Engineer: The target is a DUF6176 family protein from Lactobacillaceae: MLELEGFPIFSNKIEKAKDWMAFLKTNQKAVNRTLINENMVSEQIFSLTINNTFYLCWYSQQTKPSQPVQQSTDPVDIKHVQFWNECVDNSKPTLKFKLENSFTPT

The starting antibody Fv, with heavy (HC) and light (LC) chains each numbered sequentially, is: VH: QVQLQQSGAEVMKPGASVKISCKGTGYNFGLFFIEWVKQRPGHGLERIGEIRPYNGNGNYNEKFRGKATFTADKSSKTAYMQLSSLTSEDSAVYYCARRFFMWNPMDYWGQGTSVTVSS VL: DVLMTQTPLSLPVSLGDQASISCRSSQSIDQSNDFAYLEWYLQKPGQSPKLLIYKNSYRLSGVPDRFSGSGSGTDFTLKISRVEAEDLGVYYCFQSYYFHRTFGGGTKLEIK

Folding the sequences together gives this model.
């Protein structure tokens, strides 16, 4: 199950979003533990700017969707969600992608 | 145990305003959106919009822009919807529901608040 | 906005029958061939809506396996393999793919 979605960032929170990405990088062991608990095979986060809107784009592969909402007690996961709530602008549409093809040589 | 408790039924006159509350307990209230949904008697469900209690930002269906206003108070774990300039078209049951991030469904719903606008 | 059209509006059944409820979107809501951003809710008489299915085919924990969601693109179906009395009520589809998320008009599952 492959997903790609771009989330718009508030224009005054771009520096906070960079802090968010640095936080995730510094806490890679805890992040990888959280990915396992979410049935994640892999996750990559990209950024781009379109029409003066900064986006963070999650490209992820799961074995299956997680059940809706399990509250994590992991401090890294809690802070990750706090960054999300601070930075992501829910007044703007996300960038939506449809998977047209996927090829794996093995 | 997750629970969304809404305020009681309201009987209102045309032109008045009403404020409906939705208190969320048993989870981290500030991390979830609160969705608001309208259901007129004999009609289906209609999404009004959502609020992010973390920062108070709302997102509204265009039909309800200027009609509905969302607020939230994290300390009391309560979201509010105010309906202004009431007409008979606003007579309905109003639901709140919680939703995690954008791709998560509305997994817990309030019991509904009946608003009756009598002419 | 994406229009969600449900058919039939009313579906009379006998207990133990198979039931099929259709939901059609005015635009594709697929993320991939594996899933779509479609949810199914049941509102029993006098109750709040309850989530049954999310991402088209995934049952919420505690939902009986007689409920199954399928379809792709613009055409989606909820099936109930053997209707029980507790399944009666109004079923709503809901698309969460586009910015303005929208409900279908509802399908009432009722006894013949």
């Amino acid at each position: 199950m492959l997903e790609l979605e771009g989330f718009p960032i508030f224009s005054n929170k771009i520096e906070k979003a960079k802090d968010w990405m640095a936080f995730l990088k510094t806490n890679q062991k805890a992040v990888n533990r959280t990915l396992i608990n979410e049935n994640m095979v892999s996750e990559q986060i990209f950024s781009l700017t379109i029409n003066n809107t900064f986006y963070l784009c999650w490209y992820s592969q799961q074995t299956k969707p997680s059940q809706p909402v399990q509250q994590s007690t992991d401090p890294v996961d809690i802070k990750h969600v706090q960054f999300w709530n601070e930075c992501v602008d829910n007044s703007k549409p996300t960038l939506k992608f449809k998977l047209e093809n996927s090829f794996t040589p093995t | 145990q997750v629970q969304l408790q809404q305020s009681g039924a309201e009987v209102m006159k045309p032109g008045a305003s009403v404020k409906i509350s939705c208190k969320g307990t048993g989870y981290n209230f500030g991390l979830f959106f609160i969705e608001w949904v309208k259901q007129r008697p004999g009609h289906g469900l209609e999404r009004i919009g959502e609020i992010r209690p973390y920062n108070g930002n709302g997102n509204y269906n265009e039909k309800f822009r200027g009609k509905a206003t969302f607020t939230a108070d994290k300390s009391s774990k309560t979201a509010y919807m105010q309906l202004s300039s009431l007409t008979s078209e606003d007579s309905a049951v109003y639901y709140c529901a919680r939703r995690f991030f954008m791709w998560n469904p509305m997994d817990y719903w309030g019991q509904g608040t009946s608003v009756t606008v009598s002419s | 906005d994406v229009l969600m059209t449900q058919t039939p509006l009313s579906l009379p059944v006998s207990l133990g029958d198979q039931a099929s409820i259709s939901c059609r979107s005015s635009q594709s809501i697929d993320q991939s061939n594996d899933f779509a951003y479609l949810e199914w809710y049941l509102q029993k008489p006098g109750q709040s809506p309850k989530l049954l299915i999310y991402k088209n085919s995934y049952r919420l924990s505690g939902v009986p396996d007689r409920f199954s969601g399928s379809g792709s693109g613009t055409d989606f179906t909820l099936k109930i393999s053997r209707v029980e009395a507790e399944d009666l009520g109004v079923y709503y589809c809901f698309q969460s793919y586009y910015f303005h998320r929208t409900f279908g008009g509802g399908t009432k599952l009722e006894i013949k």

Analyst: All structures and binding outcomes here are computed predictions, not assay measurements.

Engineer: The first step is HC F100->S in CDR-H3, where the phenylalanine rests against target V69 and V81. Does the variant retain, exceed or fall short of the starting design's predicted binding?

Analyst: It exceeds it and becomes the current lead. Serine touches target P68 and hydrogen-bonds to Q70, while HC L31 and HC F32 also settle against Q70. A small polar side chain probably lets this stretch of the target come closer.

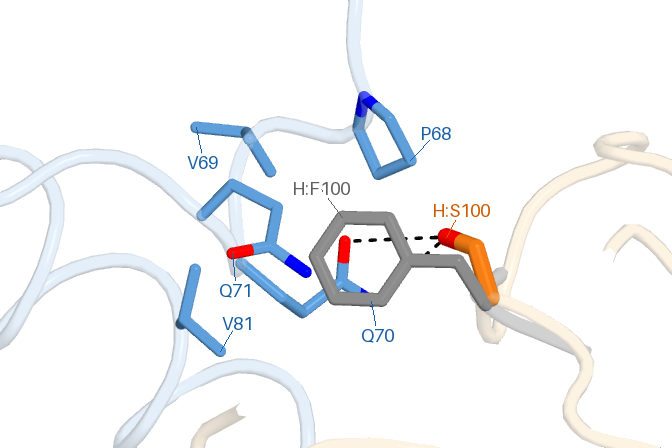
HC F100->S near target P68, V69, Q70 and V81, with the old side chain gray, the new one orange and target residues blue. Each close-up shows one of several predicted models, with close polar atoms joined by dashes; some don't hold up in repeat predictions, and the text doesn't count them.

Engineer: HC Y27->L changes a CDR-H1 tyrosine with no lasting target contact. Does it improve predicted binding, or is it a liability?

Analyst: It's a liability, so tyrosine stays. Leucine only grazes target Q71. CDR-H2 gains contacts, but HC L31 and HC F32 leave target Q70. The tyrosine may support the loop that presents them.

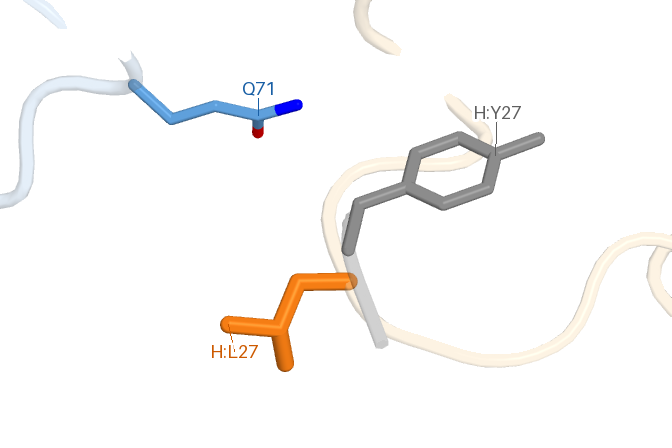
HC Y27->L with target Q71.

Engineer: In CDR-H2, HC R52 lies against target N85 and hydrogen-bonds to the backbone of N85 and V88. How does HC R52->K stack up against the current lead?

Analyst: It is predicted to come out ahead, and is carried forward. Lysine keeps those contacts and adds a hydrogen bond to target N90, as HC E50 loses its own. The HC L31 backbone also bonds to target Q70, and HC N57 reaches target F10. The smaller charged group may fit better among the backbone carbonyls.

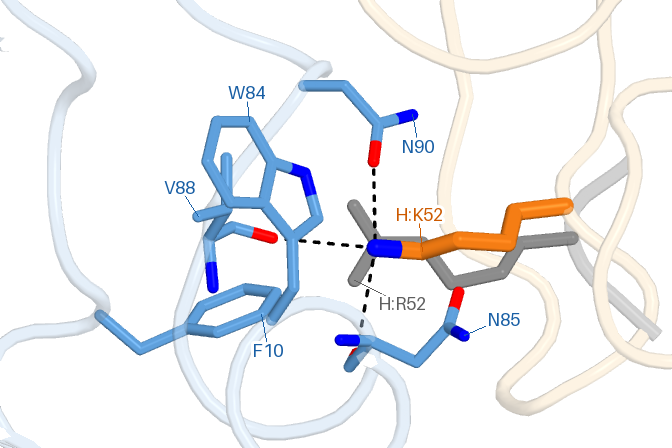
HC R52->K with target N85, V88 and N90.

Engineer: LC F99 in CDR-L3 sits against target S91, K92 and P93. Where should LC F99->H rank against the current lead?

Analyst: Below it in predicted binding, so phenylalanine remains. Histidine keeps those neighbours and bonds to the target S91 backbone, but HC N57 loses target F10 and D89. The new bond apparently fails to repay those losses or the less hydrophobic ring.

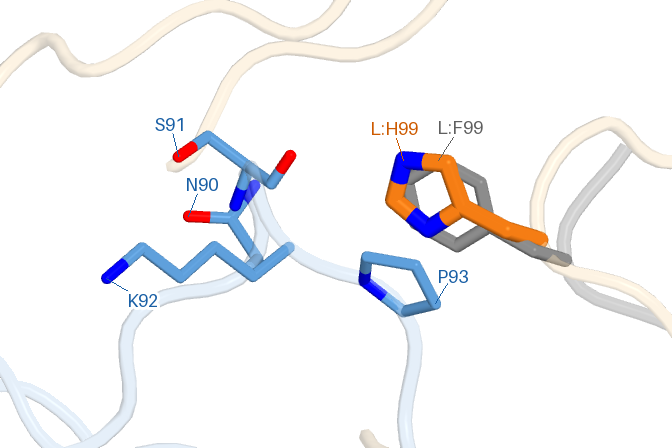
LC F99->H beside target S91, K92 and P93.

Engineer: HC F101 in CDR-H3 contacts target Q70, W84 and N85. Will HC F101->Y let the binder engage the target more strongly?

Analyst: No, less strongly by prediction, and it is dropped. Tyrosine touches target V81 and W84, while HC L31 loses target Q70 and HC F32 loses target P68. Accommodating the hydroxyl probably shifts the ring and unsettles the neighbouring contacts.

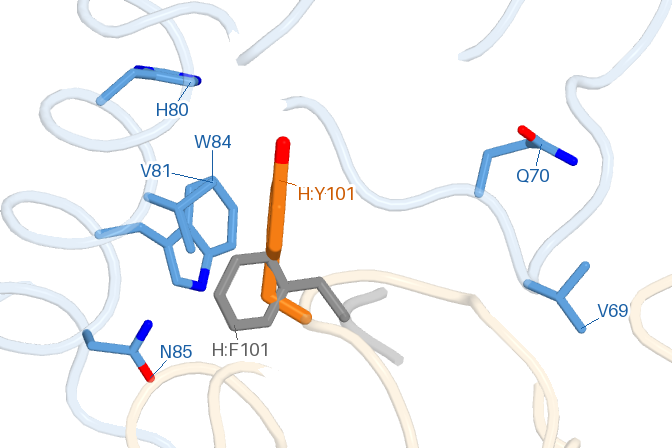
HC F101->Y among target Q70, V81, W84 and N85.

Engineer: HC S100->F restores the original residue where serine touches target P68 and bonds to Q70. What is the consequence for binding?

Analyst: Greatly reduced predicted binding, so serine stays. Phenylalanine meets target V81 instead, and CDR-H1 loses contacts with target Q70 and P68. This supports the idea that bulk here holds that segment away.

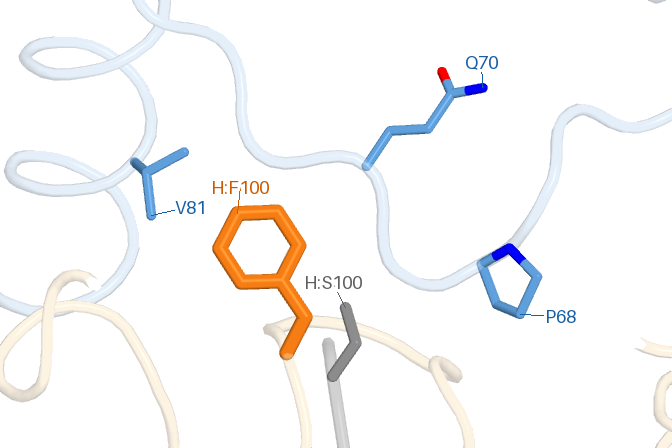
HC S100->F with target P68, Q70 and V81.

Engineer: LC Q31 in CDR-L1 touches target E3, bonds to the F97 backbone and pairs backbone to backbone with L99. Does LC Q31->H retain, exceed or fall short of the current lead's binding?

Analyst: It is predicted to fall short, and glutamine is kept. Histidine preserves those contacts, adding packing with target L4 and a bond to the L2 backbone. However, the heavy chain loses hydrogen bonds to target Q70, N85 and N90. The ring may improve its own fit by shifting the whole binder.

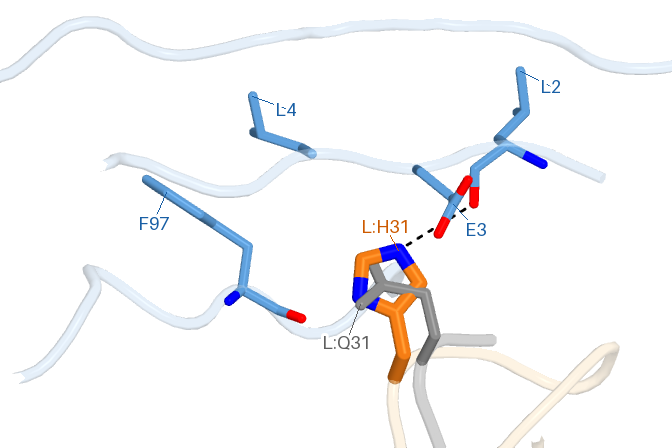
LC Q31->H with target L2, E3, L4 and F97.

Engineer: HC F33 in CDR-H1 leans on target N90. Is HC F33->Y an improvement or a liability?

Analyst: It improves predicted binding and joins the current lead. The ring still meets target N90 and now hydrogen-bonds to both W84 and N90. HC E50 regains its bond to N90 as HC K52 gives one up. The likely benefit is a hydroxyl that finds polar partners without sacrificing the ring's packing.

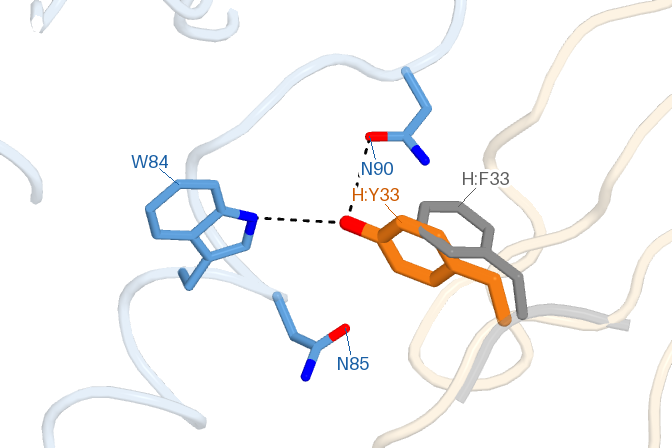
HC F33->Y beside target W84, N85 and N90.

Engineer: HC L31 in CDR-H1 touches target Q70 and V81, and its backbone bonds to Q70. How does HC L31->I compare with the current lead?

Analyst: Roughly level in the predictions, so leucine stays. Isoleucine makes the same contacts, suggesting that the branching of this hydrophobic side chain matters little.

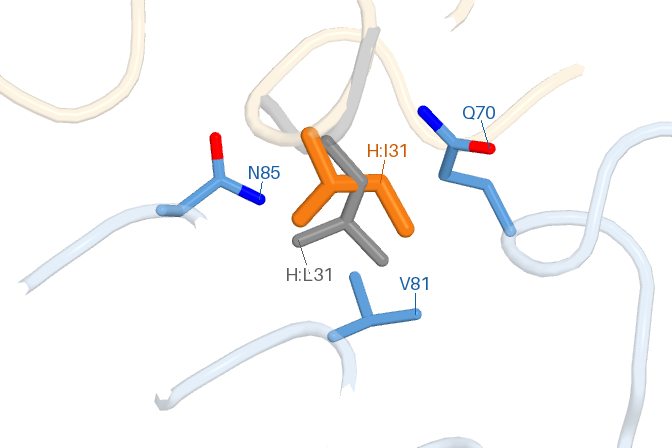
HC L31->I with target Q70, V81 and N85.

Engineer: LC Y37 in CDR-L1 lies against target E3 and hydrogen-bonds to it. Will LC Y37->K make the binder engage more strongly?

Analyst: No, about as strongly by prediction, and it is not adopted. Lysine forms salt bridges with target E3 and E5, but sits near the positive K96. LC Q31 also loses its bonds to the target F97 and L99 backbone. These costs plausibly cancel the added attraction.

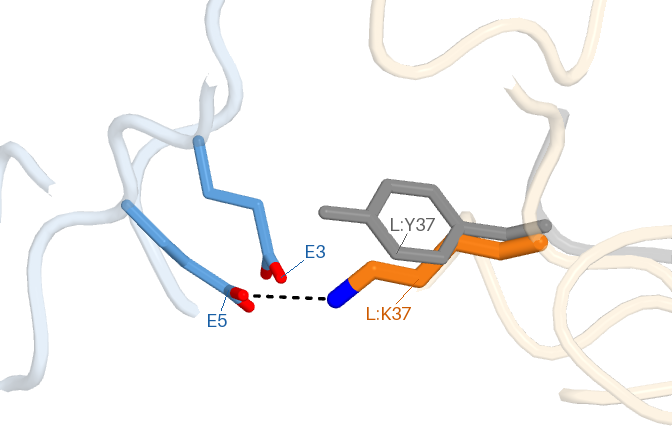
LC Y37->K with target E3 and E5.

Engineer: HC R98 in CDR-H3 hydrogen-bonds to target Q71. How should HC R98->K be ranked?

Analyst: Below the current lead in computed binding, so arginine remains. Lysine finds no stable partner on the target, and CDR-H1 loses contacts with target Q70 and P68. Arginine's reach and broad hydrogen-bonding group seem useful here, although the same exchange helps at HC position 52.

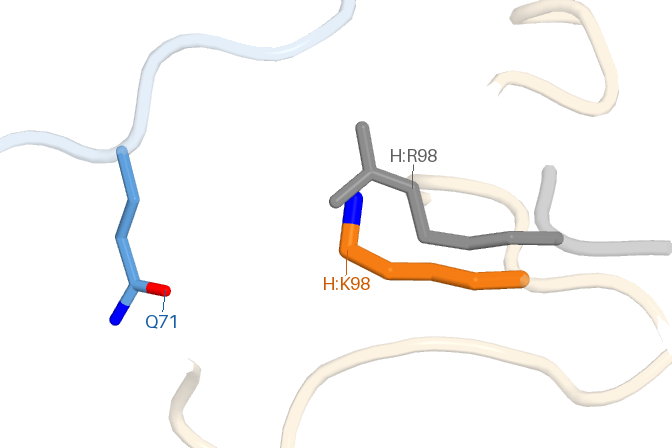
HC R98->K with target Q71.

Engineer: LC Y97 in CDR-L3 rests on target K96, bonds to it through its own backbone, and also bonds to the target F97 backbone. What does LC Y97->F do to binding?

Analyst: Predicted binding is essentially unaltered, and tyrosine stays. Phenylalanine loses the bond to target F97, keeps both interactions with K96 and adds packing against K98. The hydroxyl appears dispensable when the ring remains.

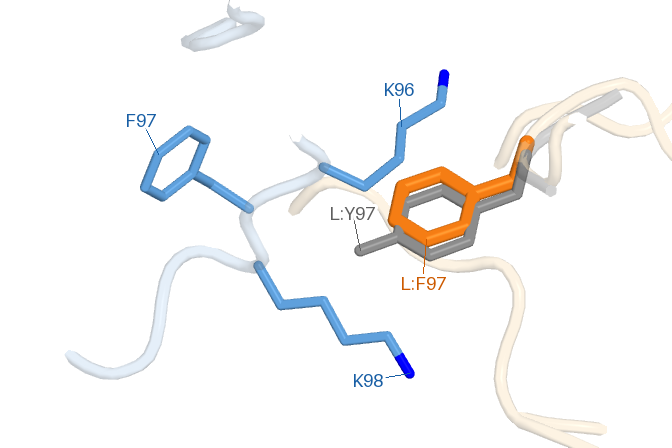
LC Y97->F beside target K96, F97 and K98.

Engineer: LC S32 in CDR-L1 touches target L99. Does LC S32->T match, exceed or fall short of the current lead?

Analyst: It about matches its predicted binding, so the lead is unchanged. Threonine reaches target L2 as well as L99, but the extra methyl probably buries too little surface to matter.

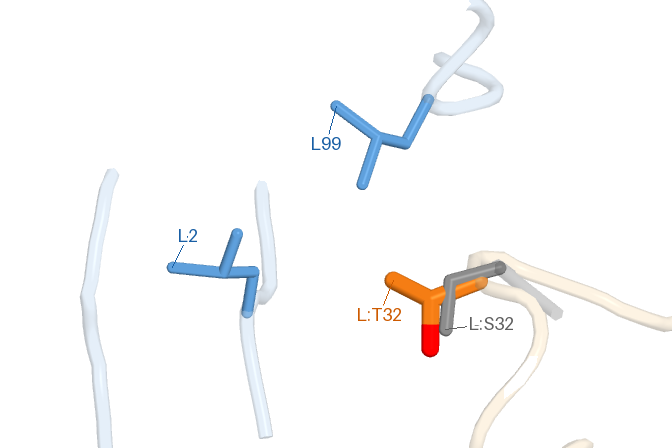
LC S32->T with target L2 and L99.

Engineer: HC L31->Y puts a ring where leucine contacts target Q70 and V81. Does that improve binding, or is it a liability?

Analyst: Neither; it is predicted to be neutral, and leucine is kept. Tyrosine preserves those contacts, including the backbone bond, and adds packing and a hydrogen bond with target Q82. With three side chains faring alike, the contacts they share seem to be what counts.

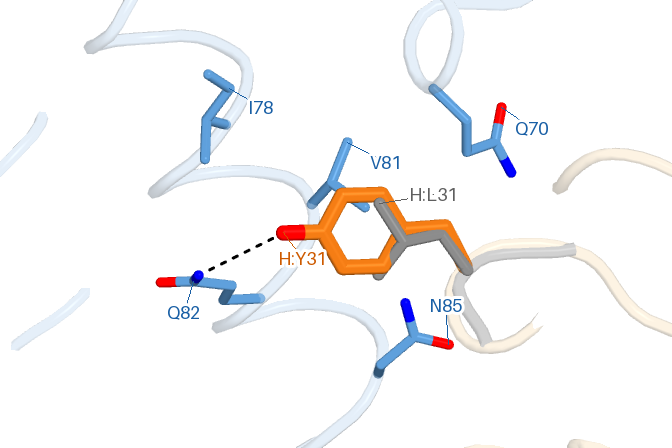
HC L31->Y near target Q70, V81 and Q82.

Engineer: HC S100->Y replaces the CDR-H3 serine that meets target P68 and bonds to Q70. How does it stack up against the current lead?

Analyst: Behind it in modelled binding, so serine stays. Like phenylalanine, tyrosine lies against target V81, and CDR-H1 contacts with target Q70 and P68 disappear. A hydroxyl at the end of a large ring apparently cannot stand in for serine's.

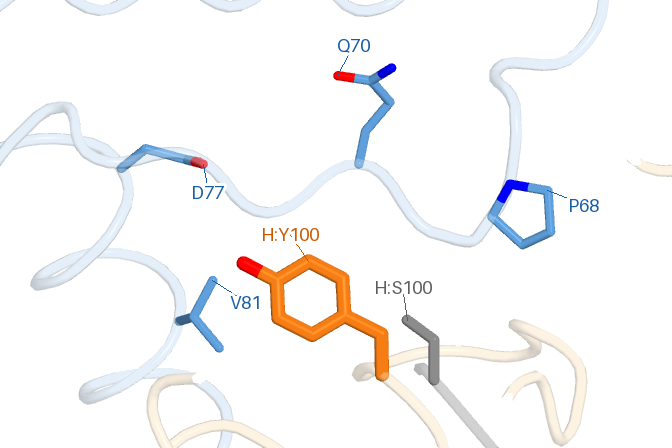
HC S100->Y with target P68, Q70, D77 and V81.

Engineer: LC F35 in CDR-L1 covers target M1 and E3. Will LC F35->I give stronger engagement?

Analyst: No, the expected strength is about the same, and phenylalanine remains. Isoleucine touches both target residues too, so this spot seems to accept hydrophobic bulk without needing an aromatic ring.

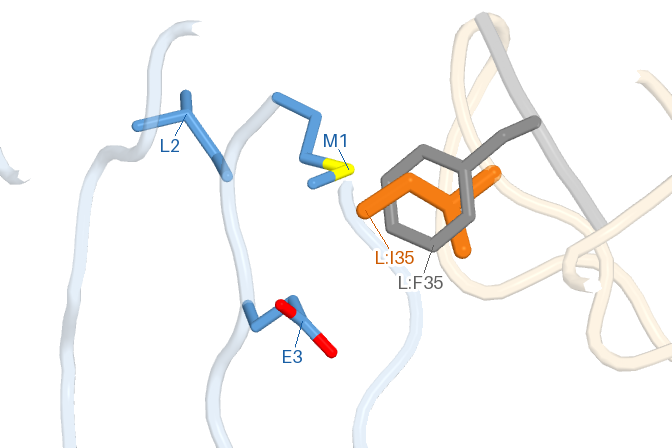
LC F35->I beside target M1, L2 and E3.

Engineer: HC Y54 in CDR-H2 lies against the target helix at N85 and E86. Where does HC Y54->R rank?

Analyst: Far below the current lead in predicted binding, so tyrosine is kept. Arginine merely brushes target Q82, N85 and E86, with no salt bridge to the glutamate. CDR-H1 also loses contacts with target Q70 and P68. The flat ring probably steadies the binder on the helix in a way that a flexible charged chain cannot.

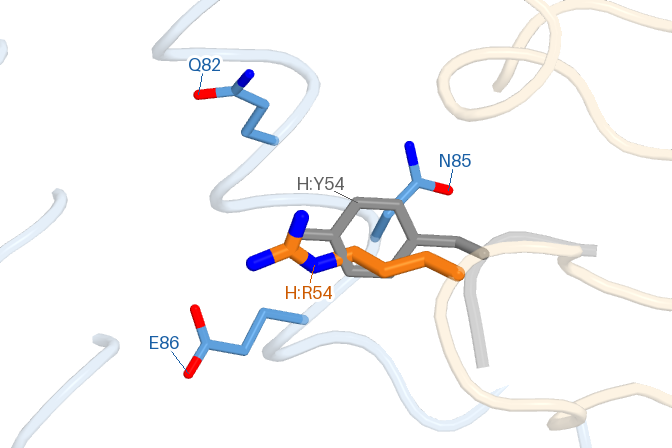
HC Y54->R with target Q82, N85 and E86.

Engineer: LC D30 in CDR-L1 hydrogen-bonds through its backbone to target K98. What is the binding consequence of LC D30->A?

Analyst: Predicted binding is about unchanged, and aspartate stays. Alanine has no persistent target contact, but neighbouring LC Q31 gains a bond to the target L4 backbone and packing with F97, which may compensate.

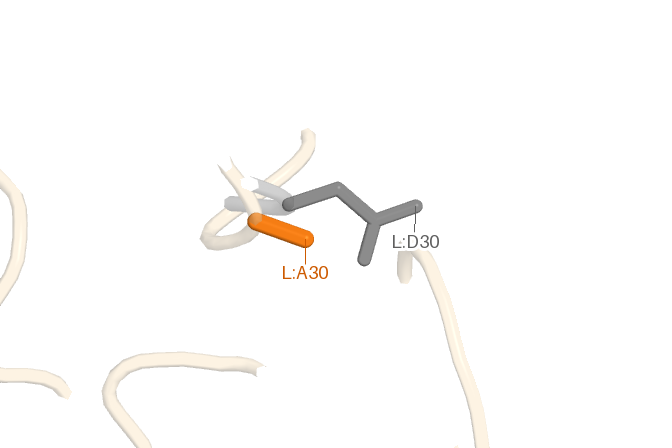
LC D30->A, with no target residue near enough to be drawn.

Engineer: Which design is best overall?

Analyst: The one carrying HC F33->Y/R52->K/F100->S, with the light chain unchanged. It is predicted to bind far better than the start, and its interface is modelled with confidence.

Its sequence is: VH: QVQLQQSGAEVMKPGASVKISCKGTGYNFGLFYIEWVKQRPGHGLERIGEIKPYNGNGNYNEKFRGKATFTADKSSKTAYMQLSSLTSEDSAVYYCARRSFMWNPMDYWGQGTSVTVSS VL: DVLMTQTPLSLPVSLGDQASISCRSSQSIDQSNDFAYLEWYLQKPGQSPKLLIYKNSYRLSGVPDRFSGSGSGTDFTLKISRVEAEDLGVYYCFQSYYFHRTFGGGTKLEIK

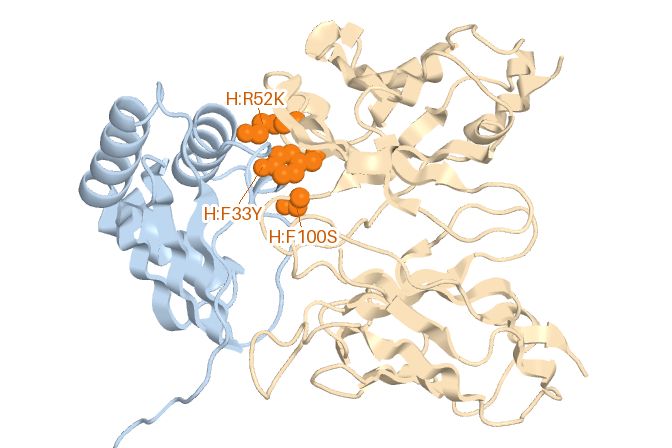
The whole final complex, with the target pale blue, the binder pale orange and the side chains that differ from the start as orange spheres.

Engineer: What does this target want from a binder?

Analyst: The predictions favor a close heavy-chain fit on two patches. Along target P68 to Q71, they prefer a small polar serine at HC 100 and arginine at HC 98, with CDR-H1 held against Q70. Leucine, isoleucine and tyrosine all serve at HC 31. Around target W84 to N90, they favor a hydrogen-bonding tyrosine at HC 33, lysine at HC 52 for the target backbone, tyrosine at HC 54 against the helix, and phenylalanine at HC 101.

The light chain covers the target's strands around E3 and K96 to L99, and is more tolerant: the substitutions at LC 30, 32, 35, 37 and 97 leave predicted binding about level. Even so, glutamine at LC 31 and phenylalanine at LC 99 are both preferred to histidine.

The predictions argue against aromatic bulk at HC 100, arginine at HC 54, lysine at HC 98, an added hydroxyl at HC 101 and leucine at HC 27. Each comes with lost CDR-H1 contact at target Q70, so a new local contact is best judged alongside what the rest of the interface gives up.